# Fitting a nanobody to the surface loops of a protein kinase

A protein surface that mixes exposed hydrophobic side chains with charges and backbone carbonyls poses a chemical problem. A binder must cover the nonpolar parts while replacing the hydrogen bonds that the polar parts make with water. Here the target was a Streptomyces serine/threonine protein kinase, possibly a single domain of it, and the binder was a 120-residue nanobody.

Target sequence: MGFSLFHCRFGLSQIPKRFCALSKLRGGVRSLLRQKSAHSRHQWTALAPGREISILRQLTPEPHFSGTWERGTWGAQPWRFGNSLYDRWGHHRAGPEYPEPDLRDAAQCVAALAALHRKRWVHCDIQPAHLIMGSERTFLIDLALAQGGPVPDDVDFAYRGCLVHYEAPEIARSVLQTGFAIPTRESDIYALGASLMISATGKRHVQYPDDADRRDQRRAIADGPRQRVEIPGLLGSLLTAMMARLPRDRPTADDVSRELARVL

Starting nanobody: QVQLQESGGGLVQAGGSLRLSCAASGSKLGRSIMGWYRQAPGKQRELLASIFGDKFTNYADSVKDRFTISRDNAKNTVYLQINSLKPEDTAVYYCNSIRYASGDGPADYWGQGTQVTVSS

Residues are numbered sequentially along each chain, not by an antibody scheme. All structures and effects on binding were computed, and none was measured.

In the starting model, nanobody Ile33 in CDR1 lay against target Thr178, Phe180, Ala181 and Ile182. CDR2 surrounded target Phe180 and extended toward Asp153, Phe157 and Ala158, while CDR3 reached target Glu170, Ile182 and Thr184. Each trial was compared with the parent, the best design up to that point, and substitutions were carried forward only where stated.

## CDR2 and the edges of the site

Trial 1 combined Phe52Tyr and Asn58Asp in CDR2 and was predicted to be beneficial. Both positions stayed against target Phe180. Position 58 exchanged a hydrogen bond to the backbone of target Thr178 for a salt bridge with target Arg160. The charge pair may have helped, but its effect could not be separated from that of the tyrosine. This variant became the parent.

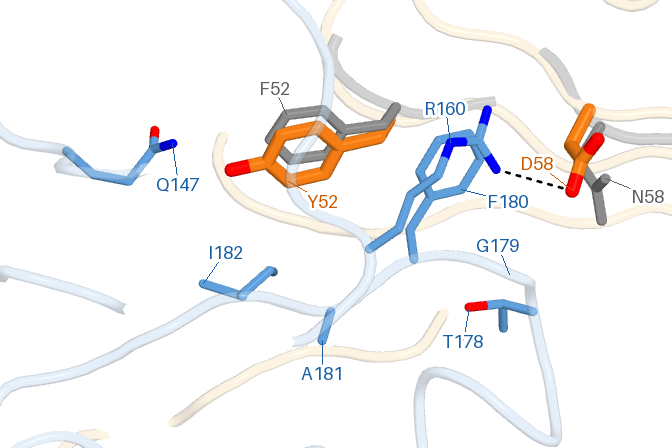
Phe52Tyr and Asn58Asp near target Arg160, Thr178 and Phe180, with old side chains in gray, new ones in orange and target residues in blue. Here and below, any dashes link polar atoms that lie close in one sampled model; the text counts only contacts that most of the models share.

In trial 2, Arg31Leu in CDR1 was predicted to be neutral. Arginine had only grazed target Ile182, whereas leucine settled against it, and nanobody Lys55 gained a salt bridge with target Asp156. These plausible additions brought no clear advantage.

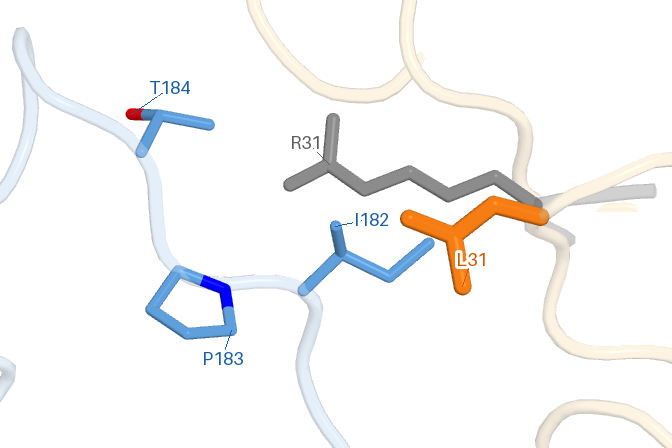
Arg31Leu beside target Ile182, Pro183 and Thr184.

Gly103Glu in CDR3, trial 3, gave a poorer predicted binder. The glycine had formed a backbone-to-backbone hydrogen bond with target Arg248, which the glutamate hardly reached. Glycine can adopt conformations that other residues resist, so the loop may have needed that freedom more than a charge complementary to arginine.

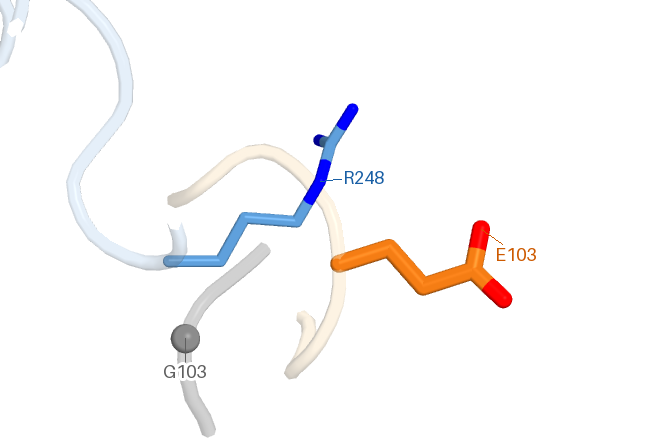
Gly103Glu near target Arg248, with the old binder laid onto the new pose.

Trial 4 introduced Tyr52Phe and Phe56Trp in CDR2 with Asp104Thr in CDR3, and the predicted effect was neutral. Position 52 still met target Phe180, and tryptophan covered the same target residues as phenylalanine had: Asp156, Phe157, Ala158 and Phe180. Position 104 lost a marginal contact with target Arg248. Exchanging one aromatic ring for another appeared tolerable, although opposing effects could have cancelled.

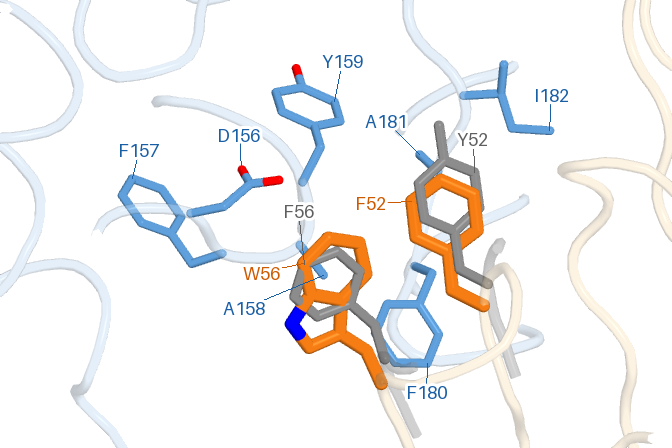
Tyr52Phe and Phe56Trp beside target Asp156, Phe157, Ala158 and Phe180.

## Around target Thr178 and Phe180

Ile33Gln in CDR1 and Ser50Asn in CDR2, tested together in trial 5, were predicted to be strongly deleterious. No reliable binding arrangement emerged. In the parent, Ile33 covered a largely nonpolar patch, and Ser50 fitted against target Thr178 and Phe180 while hydrogen bonding to the Thr178 backbone. Added polarity at the first position or added bulk at the second could have been responsible.

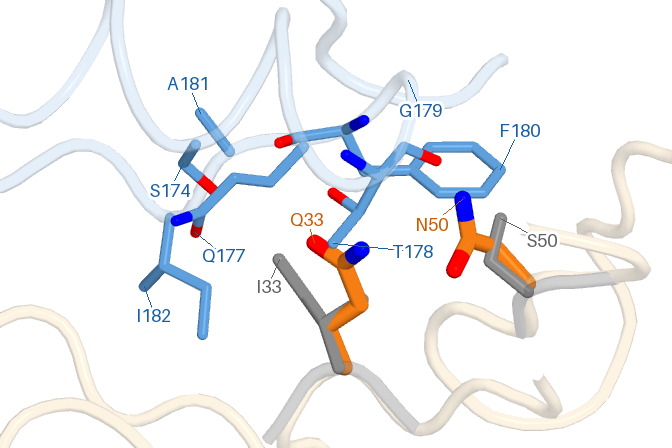
Ile33Gln and Ser50Asn laid onto the parent's pose near target Thr178, Phe180 and Ile182.

Trial 6 joined Ser50Ala and Asp58His in CDR2 with Gly105Ala in CDR3, yielding a poorer predicted binder. Alanine 50 kept the packing but had no hydroxyl to bond with target Thr178. Histidine 58 lay against target Thr178, Gly179 and Phe180 without the salt bridge to Arg160, and position 105 lost a faint contact with target Pro247. The missing polar interactions may have outweighed a new hydrogen bond from the nanobody Thr57 backbone to target Arg160.

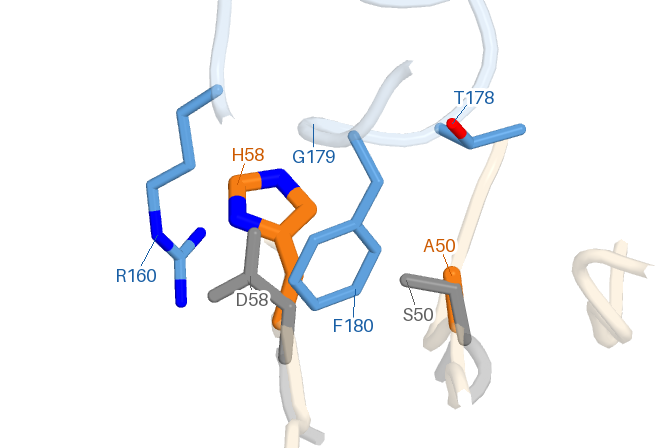
Ser50Ala and Asp58His near target Arg160, Thr178, Gly179 and Phe180.

## Target Ile182 and the neighbouring nanobody loops

Met34Asp in CDR1, trial 7, was predicted to be beneficial and was carried forward. Neither side chain made steady contact with the target, so the contacts did not explain the gain. This position usually points into the nanobody core, where a charge could compromise folding.

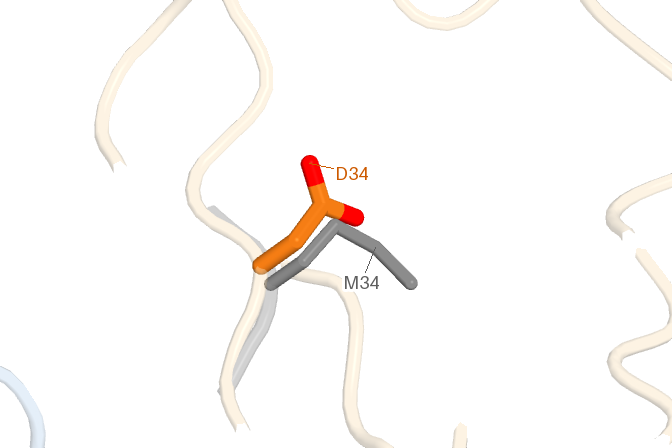
Met34Asp, with no target residue close enough to be drawn.

The predicted effect of Arg99Met in CDR3, trial 8, was neutral. Both side chains merely brushed target Ile182, and nanobody Ser50 lost its packing against target Thr178. Position 99 seemed too peripheral for a more hydrophobic residue to matter.

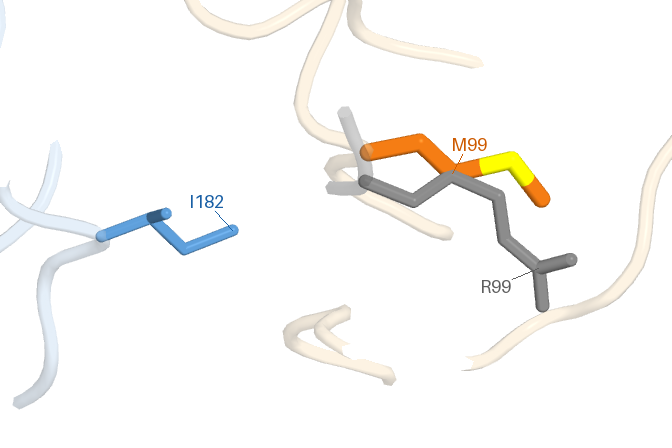
Arg99Met near target Ile182.

Trial 9 returned to Arg31Leu, which this time produced a better predicted binder and joined the parent. Leucine replaced glancing contacts with target Gln147, Ile182 and Pro183 by firm packing against Ile182, a natural partner for a branched hydrocarbon. Nanobody Tyr52 also gained contact with target Tyr159. Only Met34Asp distinguished this background from that of trial 2, suggesting that the leucine's value depended on its surroundings.

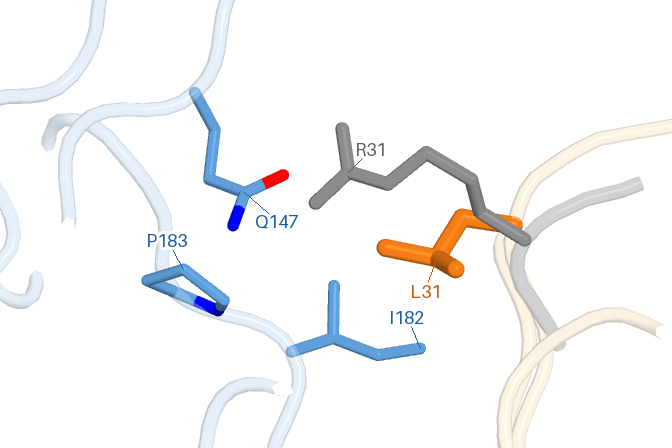
Arg31Leu beside target Gln147, Ile182 and Pro183.

## CDR2 from target Thr178 to Asp153

In trial 10, Ser50Arg was predicted to be strongly deleterious. Arginine retained the hydrogen bond to the target Thr178 backbone, but the nanobody shifted. Its Tyr52 gained a hydrogen bond to the backbone of target Ala181, and its Gly103 and Asp104 engaged target Arg248. Meanwhile, framework Tyr37 lost a hydrogen bond to target Gln177, framework Leu47 left target Thr178, and CDR3 Pro106 left target Ile182. The long side chain probably could not fit without displacing these neighbours.

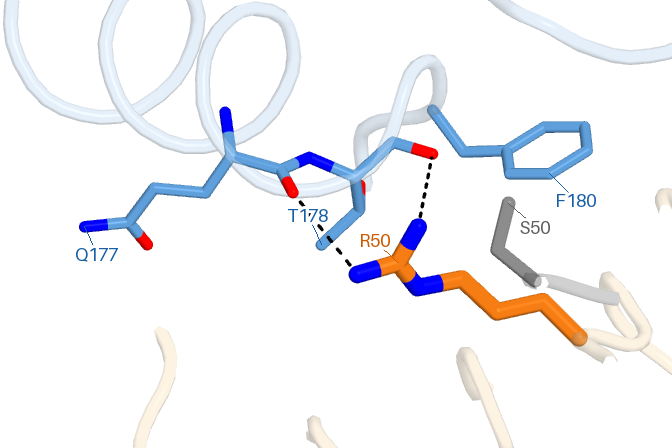
Ser50Arg beside target Gln177, Thr178 and Phe180.

Trial 11 brought together Lys55Arg, Phe56Tyr and Asp58Asn, a combination predicted to be beneficial. Position 55 gave up salt bridges with target Asp153 and Asp156, instead resting against Asp153 and hydrogen bonding to its backbone. Tyr56 kept the ring contacts with target Phe157, Ala158 and Phe180 and bonded to the Asp156 backbone. Asn58 traded the salt bridge with target Arg160 for its original bond to the Thr178 backbone. Elsewhere, nanobody Tyr37 packed against target Gln177, and Tyr52 hydrogen bonded to target Gln147.

Backbone hydrogen bonds may have suited these loops better than exposed salt bridges, which compete with water, but no single substitution could be credited. All three were carried forward.

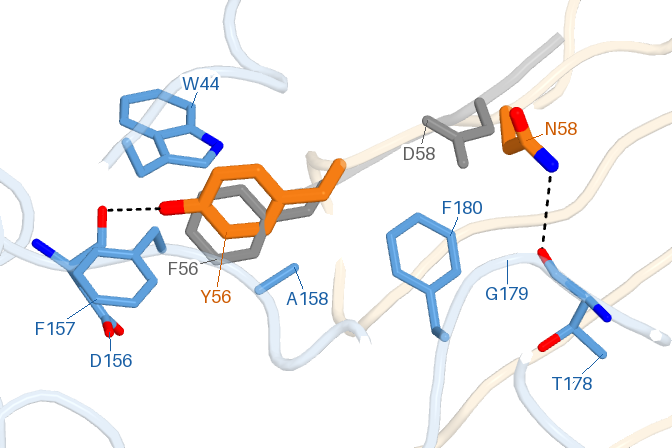
Phe56Tyr and Asp58Asn near target Asp156, Phe157, Thr178 and Phe180.

Arg55Asn, in trial 12, made a poorer predicted binder. The arginine's hydrogen bond and packing with target Asp153 disappeared, and asparagine found no lasting partner. Since lysine had also reached this acidic loop, length, positive charge or both probably mattered.

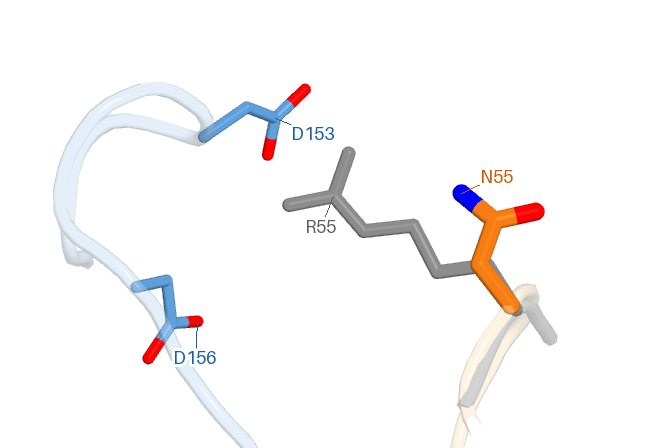
Arg55Asn near target Asp153 and Asp156.

## The hydrophobic surfaces around target Ile182 and Phe180

Trial 13 tested Leu31Pro, which was predicted to be deleterious. Proline scarcely reached target Ile182. Nanobody Tyr100 also lost that contact, and Tyr52 lost its interactions with target Gln147 and Tyr159. The spread of these losses suggested that proline's constrained backbone had disturbed neighbouring loops.

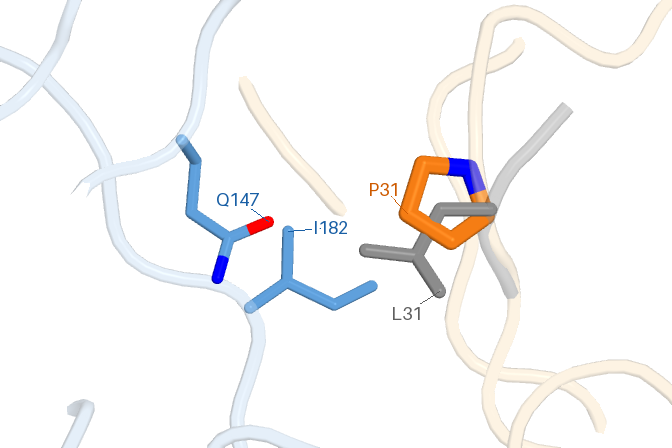
Leu31Pro near target Gln147 and Ile182.

A much poorer predicted binder came from Tyr100Ser and Pro106Glu in CDR3, trial 14. Both original rings had rested against target Ile182, with proline also covering Thr184. Their replacements made only marginal contact, and nanobody Tyr52 lost its bond to target Gln147. Reduced nonpolar cover was a likely cause, perhaps compounded by placing glutamate near target Glu170.

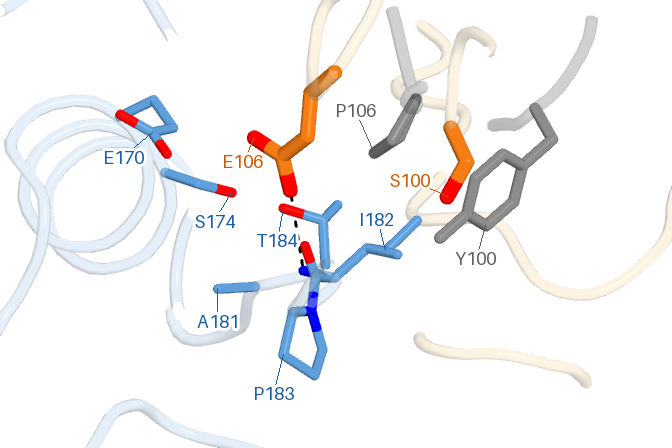
Tyr100Ser and Pro106Glu near target Glu170, Ile182 and Thr184.

Trial 15 combined Ile33Ala, Ser50Phe and Tyr52Leu and was predicted to be severely deleterious. The complex could not be modelled with confidence. All three parent residues had contacted target Phe180, and the changes shrank Ile33, replaced the small Ser50 with a ring and removed the group that bonded Tyr52 to target Gln147. Any of these could have spoiled the fit.

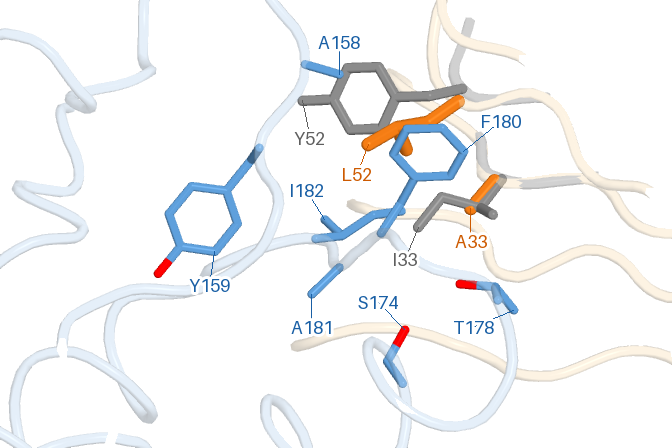
Ile33Ala and Tyr52Leu laid onto the parent's pose near target Tyr159, Thr178, Phe180 and Ile182.

Tyr56Met alone, in trial 16, gave a far poorer predicted binder. Methionine lay against target Asp156, Phe157 and Ala158 but lost both the backbone hydrogen bond and the contact with target Phe180. Phenylalanine and tryptophan had been accommodated without that bond, so the missing aromatic ring was the likelier explanation.

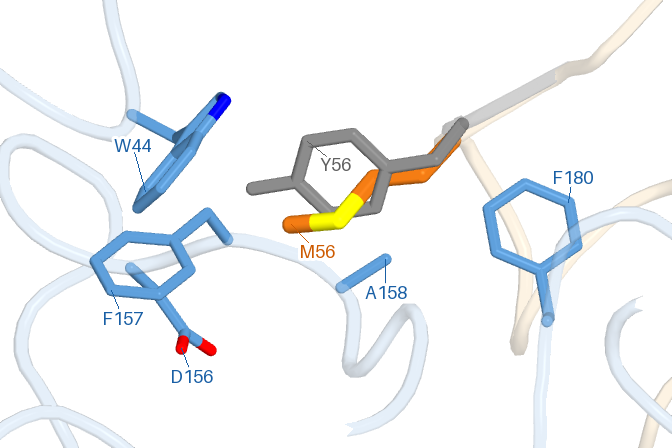
Tyr56Met beside target Asp156, Phe157, Ala158 and Phe180.

In trial 17, Ser32Phe in CDR1 accompanied Tyr56Met and Thr57Trp in CDR2, with a strongly deleterious predicted result. The model found no dependable placement for the nanobody. Ser32 had only skimmed target Ile182, as Thr57 had target Arg160 and Phe180. Tyr56Met was already costly alone, so the effect of the added rings remained uncertain.

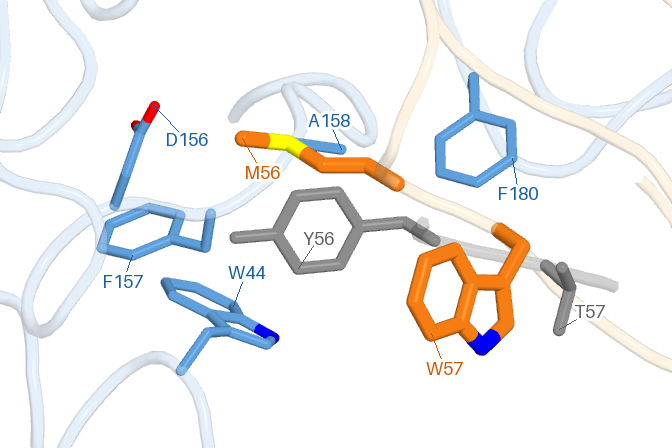
Tyr56Met and Thr57Trp near target Asp156, Phe157, Ala158 and Phe180.

## What the target asked of a binder

The best design was the product of trial 11, a far better predicted binder than the starting nanobody, with a confidently modelled interface. It carried Arg31Leu, Met34Asp, Phe52Tyr, Lys55Arg and Phe56Tyr, with position 58 restored to asparagine.

Final nanobody: QVQLQESGGGLVQAGGSLRLSCAASGSKLGLSIDGWYRQAPGKQRELLASIYGDRYTNYADSVKDRFTISRDNAKNTVYLQINSLKPEDTAVYYCNSIRYASGDGPADYWGQGTQVTVSS

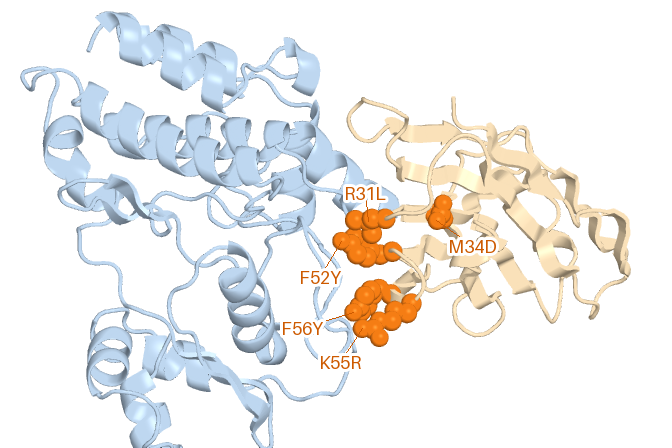
The final complex, with the target in pale blue, the binder in pale orange and side chains that differ from the start as orange spheres.

The predictions favored close cover of target Phe180 and Ile182. Nanobody Ile33 spanned both, aromatic rings at 52 and 56 met Phe180, and Leu31, Tyr100 and Pro106 surrounded Ile182. Polar contacts bordered this patch: the small Ser50 and Asn58 bonded to the backbone of target Thr178, Tyr56 to that of Asp156 and the long, basic Arg55 to that of Asp153. Nanobody Tyr52 bonded to target Gln147, while framework Tyr37 and Leu47 met target Gln177 and Thr178. Asp34 was also favored, though without a structural explanation.

Single substitutions argued against bulk at 50, loss of the ring at 56, a short neutral residue at 55, proline at 31 and glutamate at 103. With less certainty, the combined substitutions argued against shrinking the nonpolar side chains at 33, 100 and 106 or making them polar.